The target is an anti-sigma factor antagonist from Actinomycetota, or possibly one domain of it, and the binder is an 83-residue minibinder. All structures and outcomes here come from computational prediction rather than measurement, so real binding may differ.

Target sequence: MRTDLRIEVVRRGAEIEVAGRLDGRNAPVARAVLHSTIDEGEGDVLVHLGGLDIWDASGLGVIVGAHRRAQQAGRRLVLTEVPPRQLRLLRATRLHRVLTVEPLAAAS

Starting design: MDAFIIFAAATLISMASEDGKLSPKEKVVAYNFAKDYLKYVDGEITFEEFEERLKELVKDADEETAERMKRAFDFVKELFGNQ

Modelled complex:
């Protein structure tokens, strides 16, 4: 069963929404859009992950790579609305200590 | 949790390489690398001890696997080492 990746540029150079399944097949496209947005703007880059399913290692690599690209550009990548399953992945890999994750609203 | 450890190792390796697929022998090395990575990040072992463990993990690995693991190690240092 397929879930297409969707990327919406909410504010050019500043704010992106990423939803659907992120995996090795669509990682290059996601990387290109994220890097373009990071390169075009200043300040925090907001990335909304509320509908995102990080399916494999390539998908997670896109997120970490975007963090690295933002640092190189003197910007901060801010991940918002991270779903519980993805947040558990970030914690299990200890990447939550490196990535900037906006706190989830009181859930559950 | 073995699946999460393998996922974590594959993630770190894919950050250091062009493809995200692991051969069966790479999976064994990646699993043990991920365990040592977690120990280093959690402060259970020093960076020097982590580096020594990597050398042990790759001593009998083929050249491609050893190279990928070294790139993953350098990436971890970049992310967590502040150097």
């Amino acid at each position: 069963m397929r879930t297409d990746l969707r990327i919406e540029v909410v504010r050019r150079g500043a704010e992106i929404e990423v939803a659907g399944r992120l995996d090795g097949r669509n990682a290059p496209v996601a990387r290109a859009v994220l890097h373009s947005t990071i390169d075009e703007g200043e300040g925090d880059v907001l990335v909304h992950l509320g509908g995102l399913d990080i399916w494999d290692a390539s998908g997670l690599g896109v997120i970490v790579g975007a963090h690295r690209r933002a640092q190189q550009a003197g910007r901060r990548l801010v991940l918002t609305e991270v779903p519980p399953r993805q947040l558990r992945l970030l914690r299990a890999t200890r990447l939550h200590r490196v990535l900037t994750v906006e706190p989830l609203a009181a859930a559950s | 949790m073995d699946a999460f450890i393998i996922f974590a190792a594959a993630t770190l390796i894919s950050m250091a390489s062009e493809d995200g697929k692991l051969s069966p022998k790479e999976k064994v090395v990646a699993y043990n690398f991920a365990k040592d990575y977690l120990k280093y990040v959690d402060g259970e072992i020093t960076f020097e001890e982590f580096e020594e463990r990597l050398k042990e993990l790759v001593k009998d690995a083929d050249e491609e696997t050893a190279e990928r693991m070294k790139r993953a190690f350098d990436f971890v240092k970049e992310l967590f080492g502040n150097q």

The binder meets a largely helical face of the target. Along its first helix, Phe4 rests on the target's Ala92, Phe7 on Asp56, Ala57, Leu60 and Leu89, Ala8 on Thr93, Thr11 on Leu60, and Met15 on Gly61 and Val64. Ser14 forms a hydrogen bond to the backbone of the target's Ala57.

The second helix, through Tyr37, Leu38, Val41 and Asp42, engages the target's Thr93, Arg94 and Arg97. The fourth, through Phe75, Glu78, Leu79 and Phe80, covers the target's Val64, Arg68 and Val98. Each candidate is compared with the parent sequence, the best design up to that point.

## Candidate 1: Phe80Ala

The binder's Phe80, in the fourth helix, lies against the target's Val98. With alanine in its place, the candidate ranks far lower and has no reliable predicted binding mode. A methyl group probably leaves empty much of the hydrophobic space that the ring fills. The parent sequence stays.

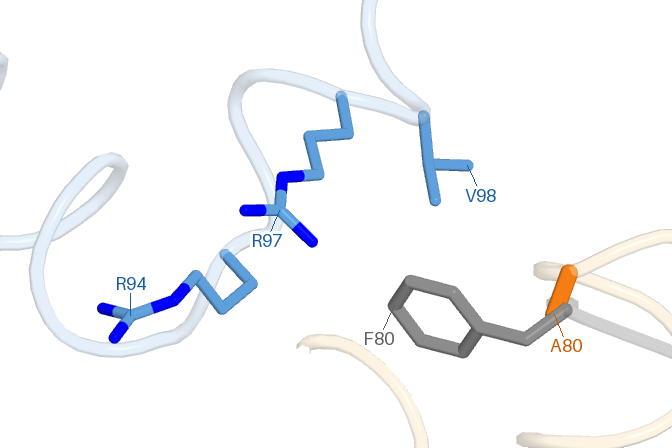
Phe80Ala near the target's Arg94, Arg97 and Val98, with the old side chain in gray, the new one in orange and target residues in blue. These views use one predicted model apiece and draw its polar contacts as dashes; the discussion ignores those that don't recur across predictions.

## Candidate 2: Ala8Phe

Ala8, in the binder's first helix, touches the target's Thr93. Substituting phenylalanine leaves the ranking about level, and the substitution is not kept. Phe8 also contacts Thr93, and the binder's Phe4 now reaches that residue too. There appears to be room for a ring, though it brings no net benefit.

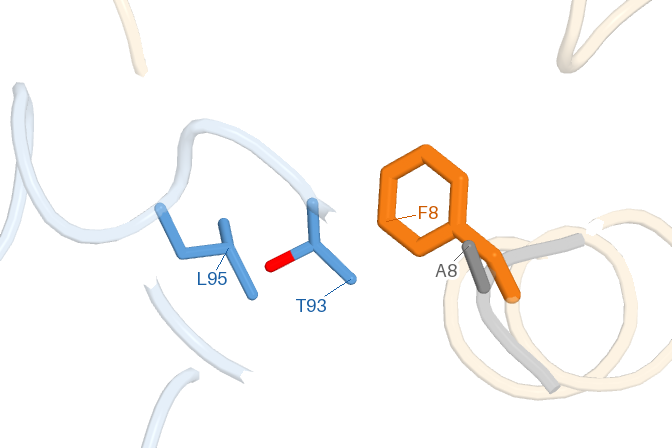
Ala8Phe beside the target's Thr93 and Leu95.

## Candidate 3: Asp42Asn

Asp42, in the binder's second helix, forms salt bridges with the target's Arg94 and Arg97. The asparagine candidate underperforms badly in silico and is dropped. The prediction cannot place it on the target with confidence. Asparagine is nearly the same shape as aspartate but neutral, which points to the negative charge as the important feature.

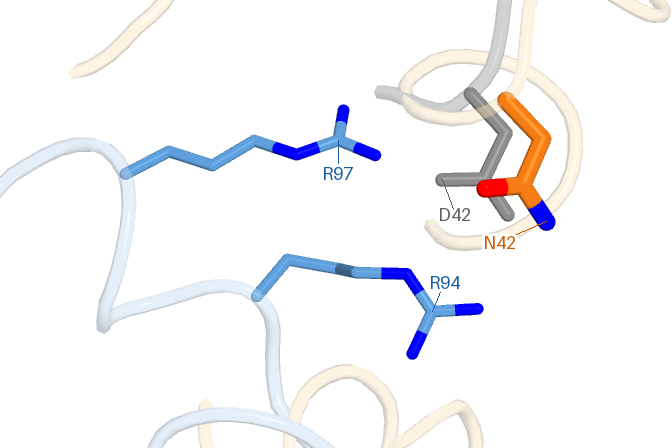
Asp42Asn, overlaid on the parent's pose, with the target's Arg94 and Arg97.

## Candidate 4: Asp42Thr

Threonine now replaces the same aspartate, the partner of the target's Arg94 and Arg97. This candidate ranks far lower than the parent sequence, and its placement is again uncertain. A hydroxyl can form hydrogen bonds but cannot balance an arginine's charge, so the likely cause is the same. Asp42 remains.

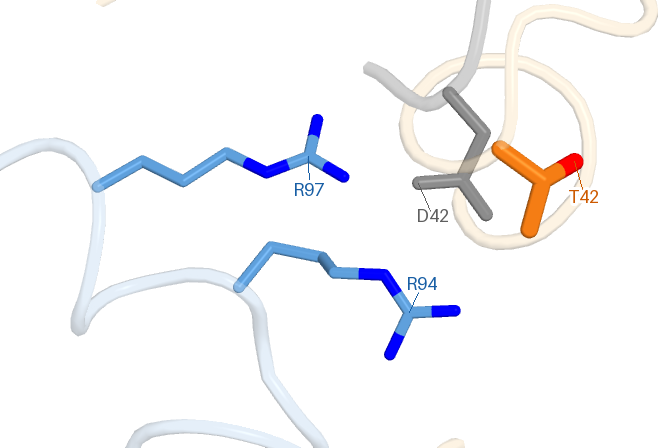
Asp42Thr, superimposed on the parent's pose, with the target's Arg94 and Arg97.

## Candidate 5: Tyr37Phe

The binder's Tyr37, in the second helix, is hydrogen-bonded to the backbone of the target's Thr93. Changing it to phenylalanine gives a candidate that ranks lower and is set aside. No dependable pose emerges. Since only the hydroxyl is removed, that group probably helps anchor the helix.

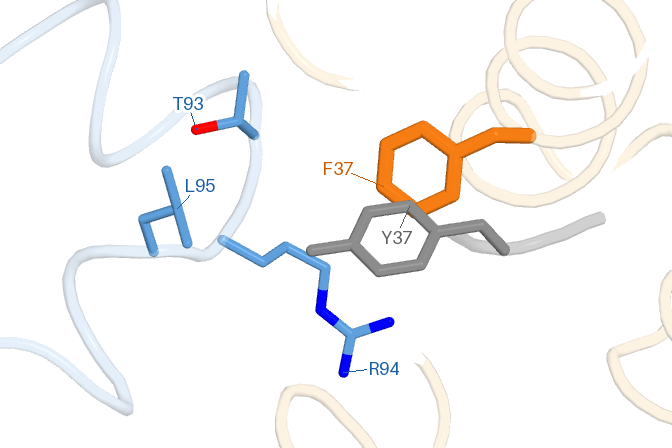
Tyr37Phe next to the target's Thr93, Arg94 and Leu95.

## Candidate 6: Gly20Ala

Gly20 sits in a binder loop and only grazes the target's Ser58. With alanine here, the design is predicted to bind much more weakly, and no convincing complex is found. So faint a contact does not explain this. The loop may need backbone angles that only glycine adopts easily, or may lack room for a side chain. Glycine stays.

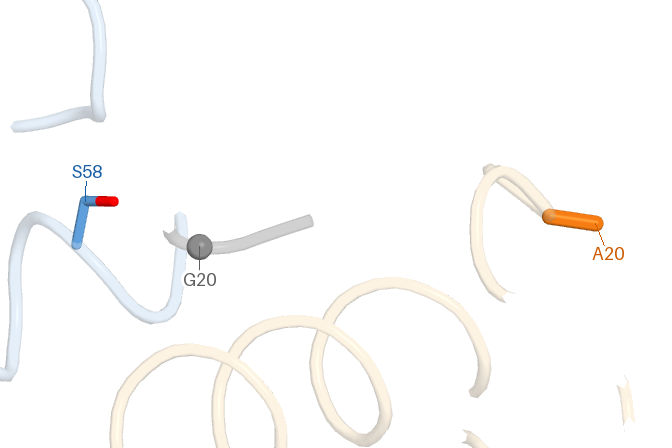
Gly20Ala, placed on the parent's pose, near the target's Ser58.

## Candidate 7: Gly20Glu

The same loop glycine, at the fringe of the target's Ser58, becomes glutamate. The candidate ranks far lower and is discarded, with its position on the target unresolved. Repulsion from the target's Asp56 could contribute, but neutral alanine also fares badly, so losing glycine is the simpler explanation.

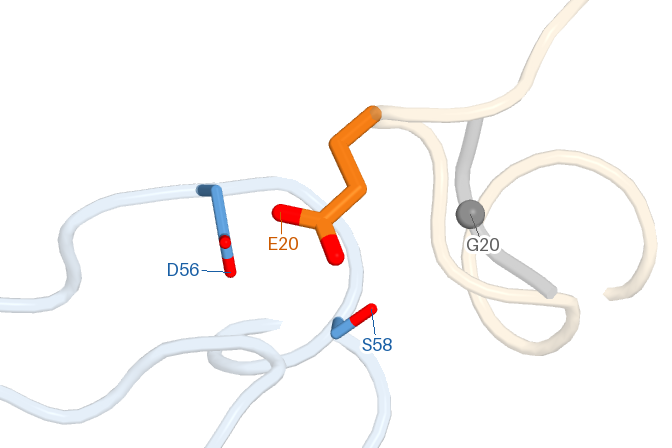
Gly20Glu, overlaid on the parent's pose, with the target's Asp56 and Ser58.

## Candidate 8: Ala8Leu

Leucine replaces the binder's Ala8, whose methyl group meets the target's Thr93. The candidate outperforms the starting design by a wide margin in silico and becomes the parent sequence.

Leu8 nestles against Thr93, and the binder's Phe4 gains contact with it as well. Phenylalanine at position 8 produces the same pairings without the gain, so they cannot be the whole explanation. Leucine's flexible, branched side chain plausibly fits the space better than either a methyl group or a flat ring.

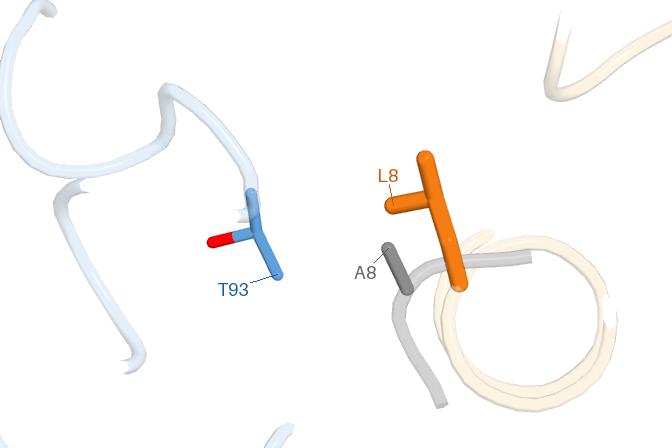
Ala8Leu against the target's Thr93.

## Candidate 9: Ser14Arg

In the new parent sequence, Ser14 of the first helix only brushes the target's Ala57, Ser58 and Gly61. Arginine at this position ranks far lower and is not retained. Arg14 lies against Ser58 and forms a hydrogen bond to it, but also brings its positive charge close to the target's Arg31. Repulsion, perhaps with crowding, likely outweighs the new bond.

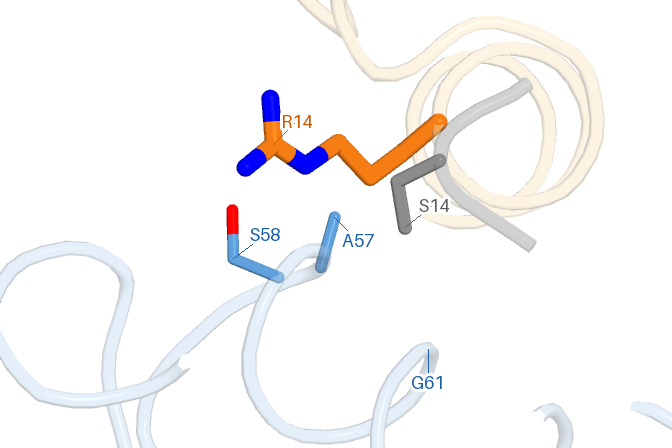
Ser14Arg with the target's Ala57, Ser58 and Gly61.

## Candidate 10: Phe80Trp

The binder's Phe80, which covers the target's Val98, is enlarged to tryptophan. Predicted binding is essentially unchanged, so the parent sequence stands. Trp80 keeps Val98 and extends to the target's Arg94 and Arg97. Phenylalanine may already supply the bulk needed here, leaving little for a larger ring to add.

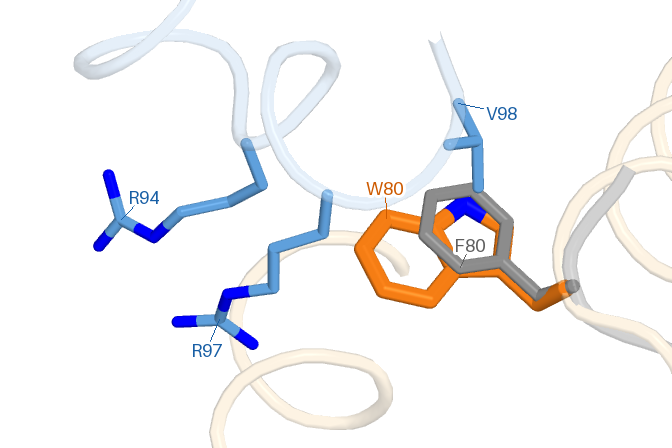
Phe80Trp among the target's Arg94, Arg97 and Val98.

## Candidate 11: Phe7Leu

Phe7, in the binder's first helix, spans the target's Asp56, Ala57, Leu60 and Leu89. Its replacement by leucine underperforms severely in silico and is rejected. Leu7 still meets Asp56 and Ala57 but loses both target leucines. The ring's reach into this hydrophobic patch is probably what matters, and a shorter nonpolar side chain does not provide it.

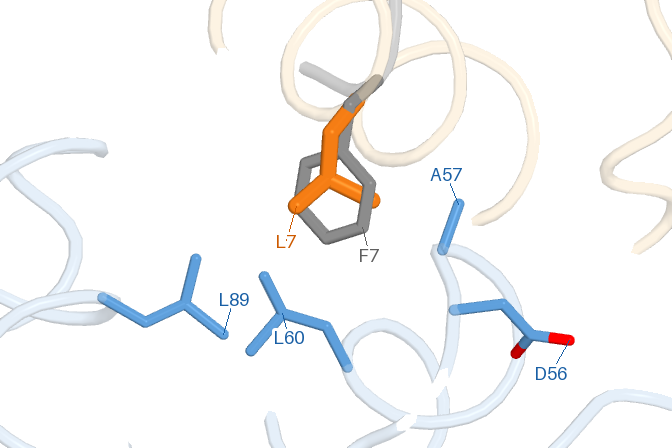
Phe7Leu with the target's Asp56, Ala57, Leu60 and Leu89.

## Candidate 12: Ser14Thr

Threonine takes the place of the binder's Ser14, which skims the target's Ala57, Ser58 and Gly61. The two designs rank about equally, and serine is kept. Thr14 settles against Ser58. A small, neutral side chain seems to be accommodated without the charge conflict that arginine introduces.

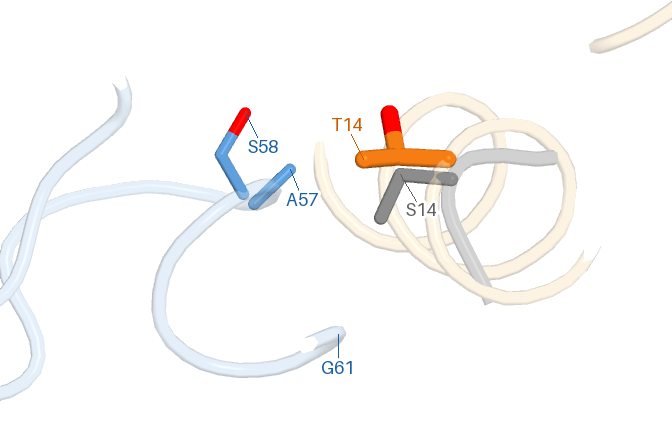
Ser14Thr beside the target's Ala57, Ser58 and Gly61.

## Candidate 13: Met15Ala

Met15, in the binder's first helix, contacts the target's Val64 in the current parent sequence. Trimmed to alanine, the design is predicted to bind more tightly, and it becomes the new parent, carrying Leu8 and Ala15.

Ala15 touches both Gly61 and Val64, while the binder's loop residue Glu18 gains contact with the target's Arg31. Because Gly61 has no side chain, a small partner may let the two helices sit closer together.

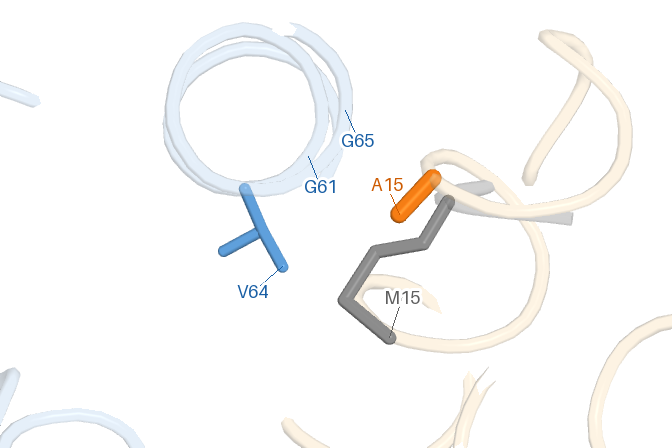
Met15Ala facing the target's Gly61, Val64 and Gly65.

## Candidate 14: Glu78Asp

Glu78, in the binder's fourth helix and salt-bridged to the target's Arg68, is shortened to aspartate. The ranking hardly moves, and the parent sequence is unchanged. Asp78 keeps the salt bridge and lies against Arg68, while the binder's Val41 loses its packing with the target's Arg97. The long, flexible Arg68 can presumably adjust to either acid.

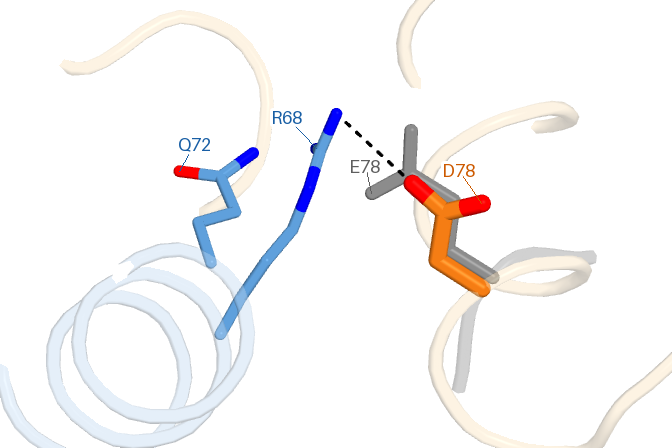
Glu78Asp with the target's Arg68 and Gln72.

## Candidate 15: Tyr37Arg

Arginine replaces the binder's Tyr37, the hydrogen-bond donor to the backbone of the target's Thr93. The candidate ranks far lower and goes no further. Arg37 makes a hydrogen bond to the same backbone, so the contacts alone do not explain the drop. Losing the ring, or adding positive charge near the target's Arg94, may be responsible. Together with the phenylalanine result, this suggests that both ring and hydroxyl are useful.

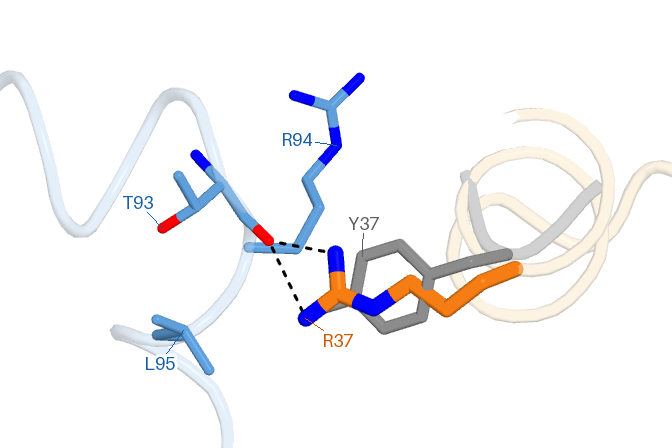
Tyr37Arg near the target's Thr93, Arg94 and Leu95.

## Candidate 16: Leu79Met

The binder's Leu79, in the fourth helix, now rests on the target's Val98. Methionine performs comparably in silico and is not adopted. Met79 reaches both Val64 and Val98, while the binder's Val41 no longer presses against the target's Arg97. Either nonpolar side chain appears to suit these valines.

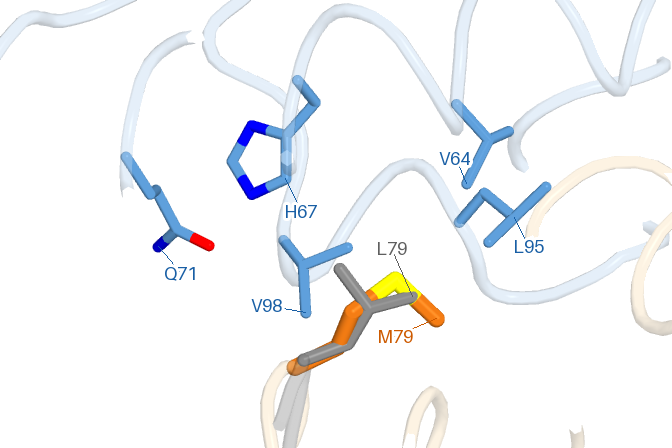
Leu79Met with the target's Val64, His67, Gln71, Leu95 and Val98.

## Candidate 17: Ala15Leu

The binder's Ala15, facing the target's Gly61 and Val64, grows to leucine. Predicted binding is weaker, so alanine stays. Leu15 touches the same residues, and the binder's Leu79 picks up Val64, so lost contacts are not the cause. Like methionine, leucine may be too bulky for a close approach to the target helix.

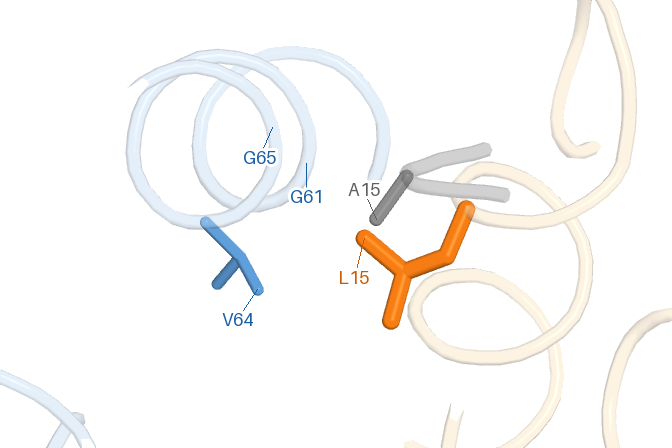
Ala15Leu opposite the target's Gly61, Val64 and Gly65.

## Candidate 18: Phe80Val

Valine is substituted for the binder's Phe80, the ring against the target's Val98. This candidate ranks lower and is not carried forward. Val80 makes no consistent contact with the target, and the binder's Val41 loses its packing against Arg97. Valine and alanine both seem too short to fill a space that either phenylalanine or tryptophan can occupy.

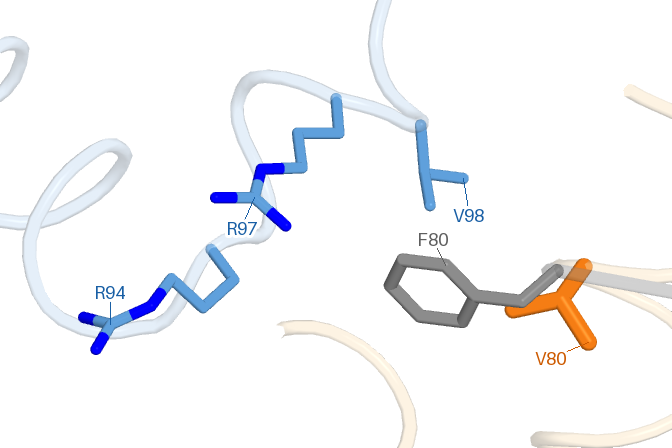
Phe80Val with the target's Arg94, Arg97 and Val98.

## Candidate 19: Leu38Gln

Leu38, in the binder's second helix, lies along the target's Arg94. With glutamine there, the candidate underperforms heavily in silico, and the parent sequence is retained. Its binding mode cannot be predicted with confidence. Arginine has a nonpolar stem beneath its charged tip, and leucine probably covers that stem better than a polar amide does.

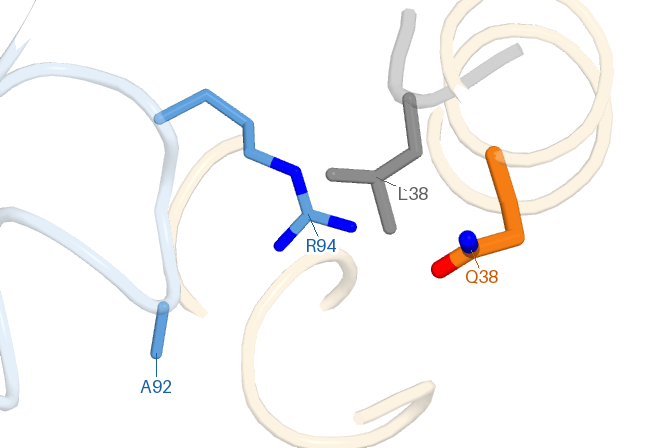
Leu38Gln, superimposed on the parent's pose, with the target's Ala92 and Arg94.

## The final design

The best design overall is candidate 13, which combines Ala8Leu and Met15Ala. It ranks far higher than the starting design, and its interface is predicted with confidence.

Final sequence: MDAFIIFLAATLISAASEDGKLSPKEKVVAYNFAKDYLKYVDGEITFEEFEERLKELVKDADEETAERMKRAFDFVKELFGNQ

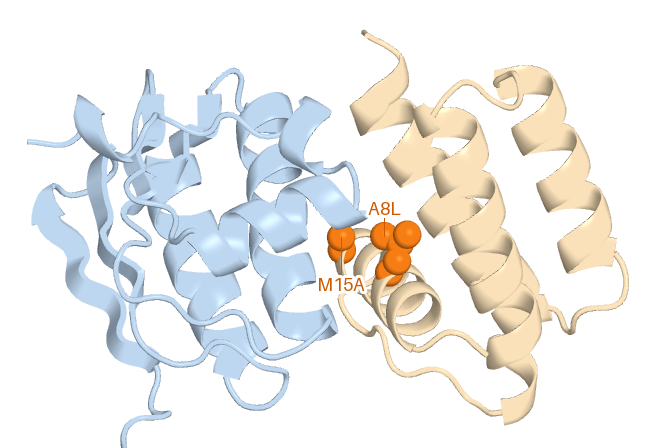
The whole final complex, with the target in pale blue, the binder in pale orange and the side chains that differ from the start as orange spheres.

## What this target wants from a binder

The predictions favor a first helix whose side chains match the space available. They prefer phenylalanine at binder position 7 to reach the target's Leu60 and Leu89, leucine at 8 against Thr93, and a small alanine at 15 opposite Gly61 and Val64. Position 14 accepts serine or threonine, and the following loop does best with glycine at 20.

Around the target's Thr93, Arg94 and Arg97, the favored binder residues are tyrosine at 37 for its ring and backbone hydrogen bond, nonpolar leucine at 38, and negatively charged aspartate at 42. The fourth helix is more permissive. It takes either acid at 78 opposite the target's Arg68, and leucine or methionine at 79 and phenylalanine or tryptophan at 80 against Val98.

The predictions disfavor shrinking the rings at 7 or 80, stripping the hydroxyl from 37, neutralizing 42, making 38 polar, and adding bulk at 15 or a side chain at 20. They also disfavor arginine at 14 or 37 on this arginine-rich surface, even where it forms a hydrogen bond.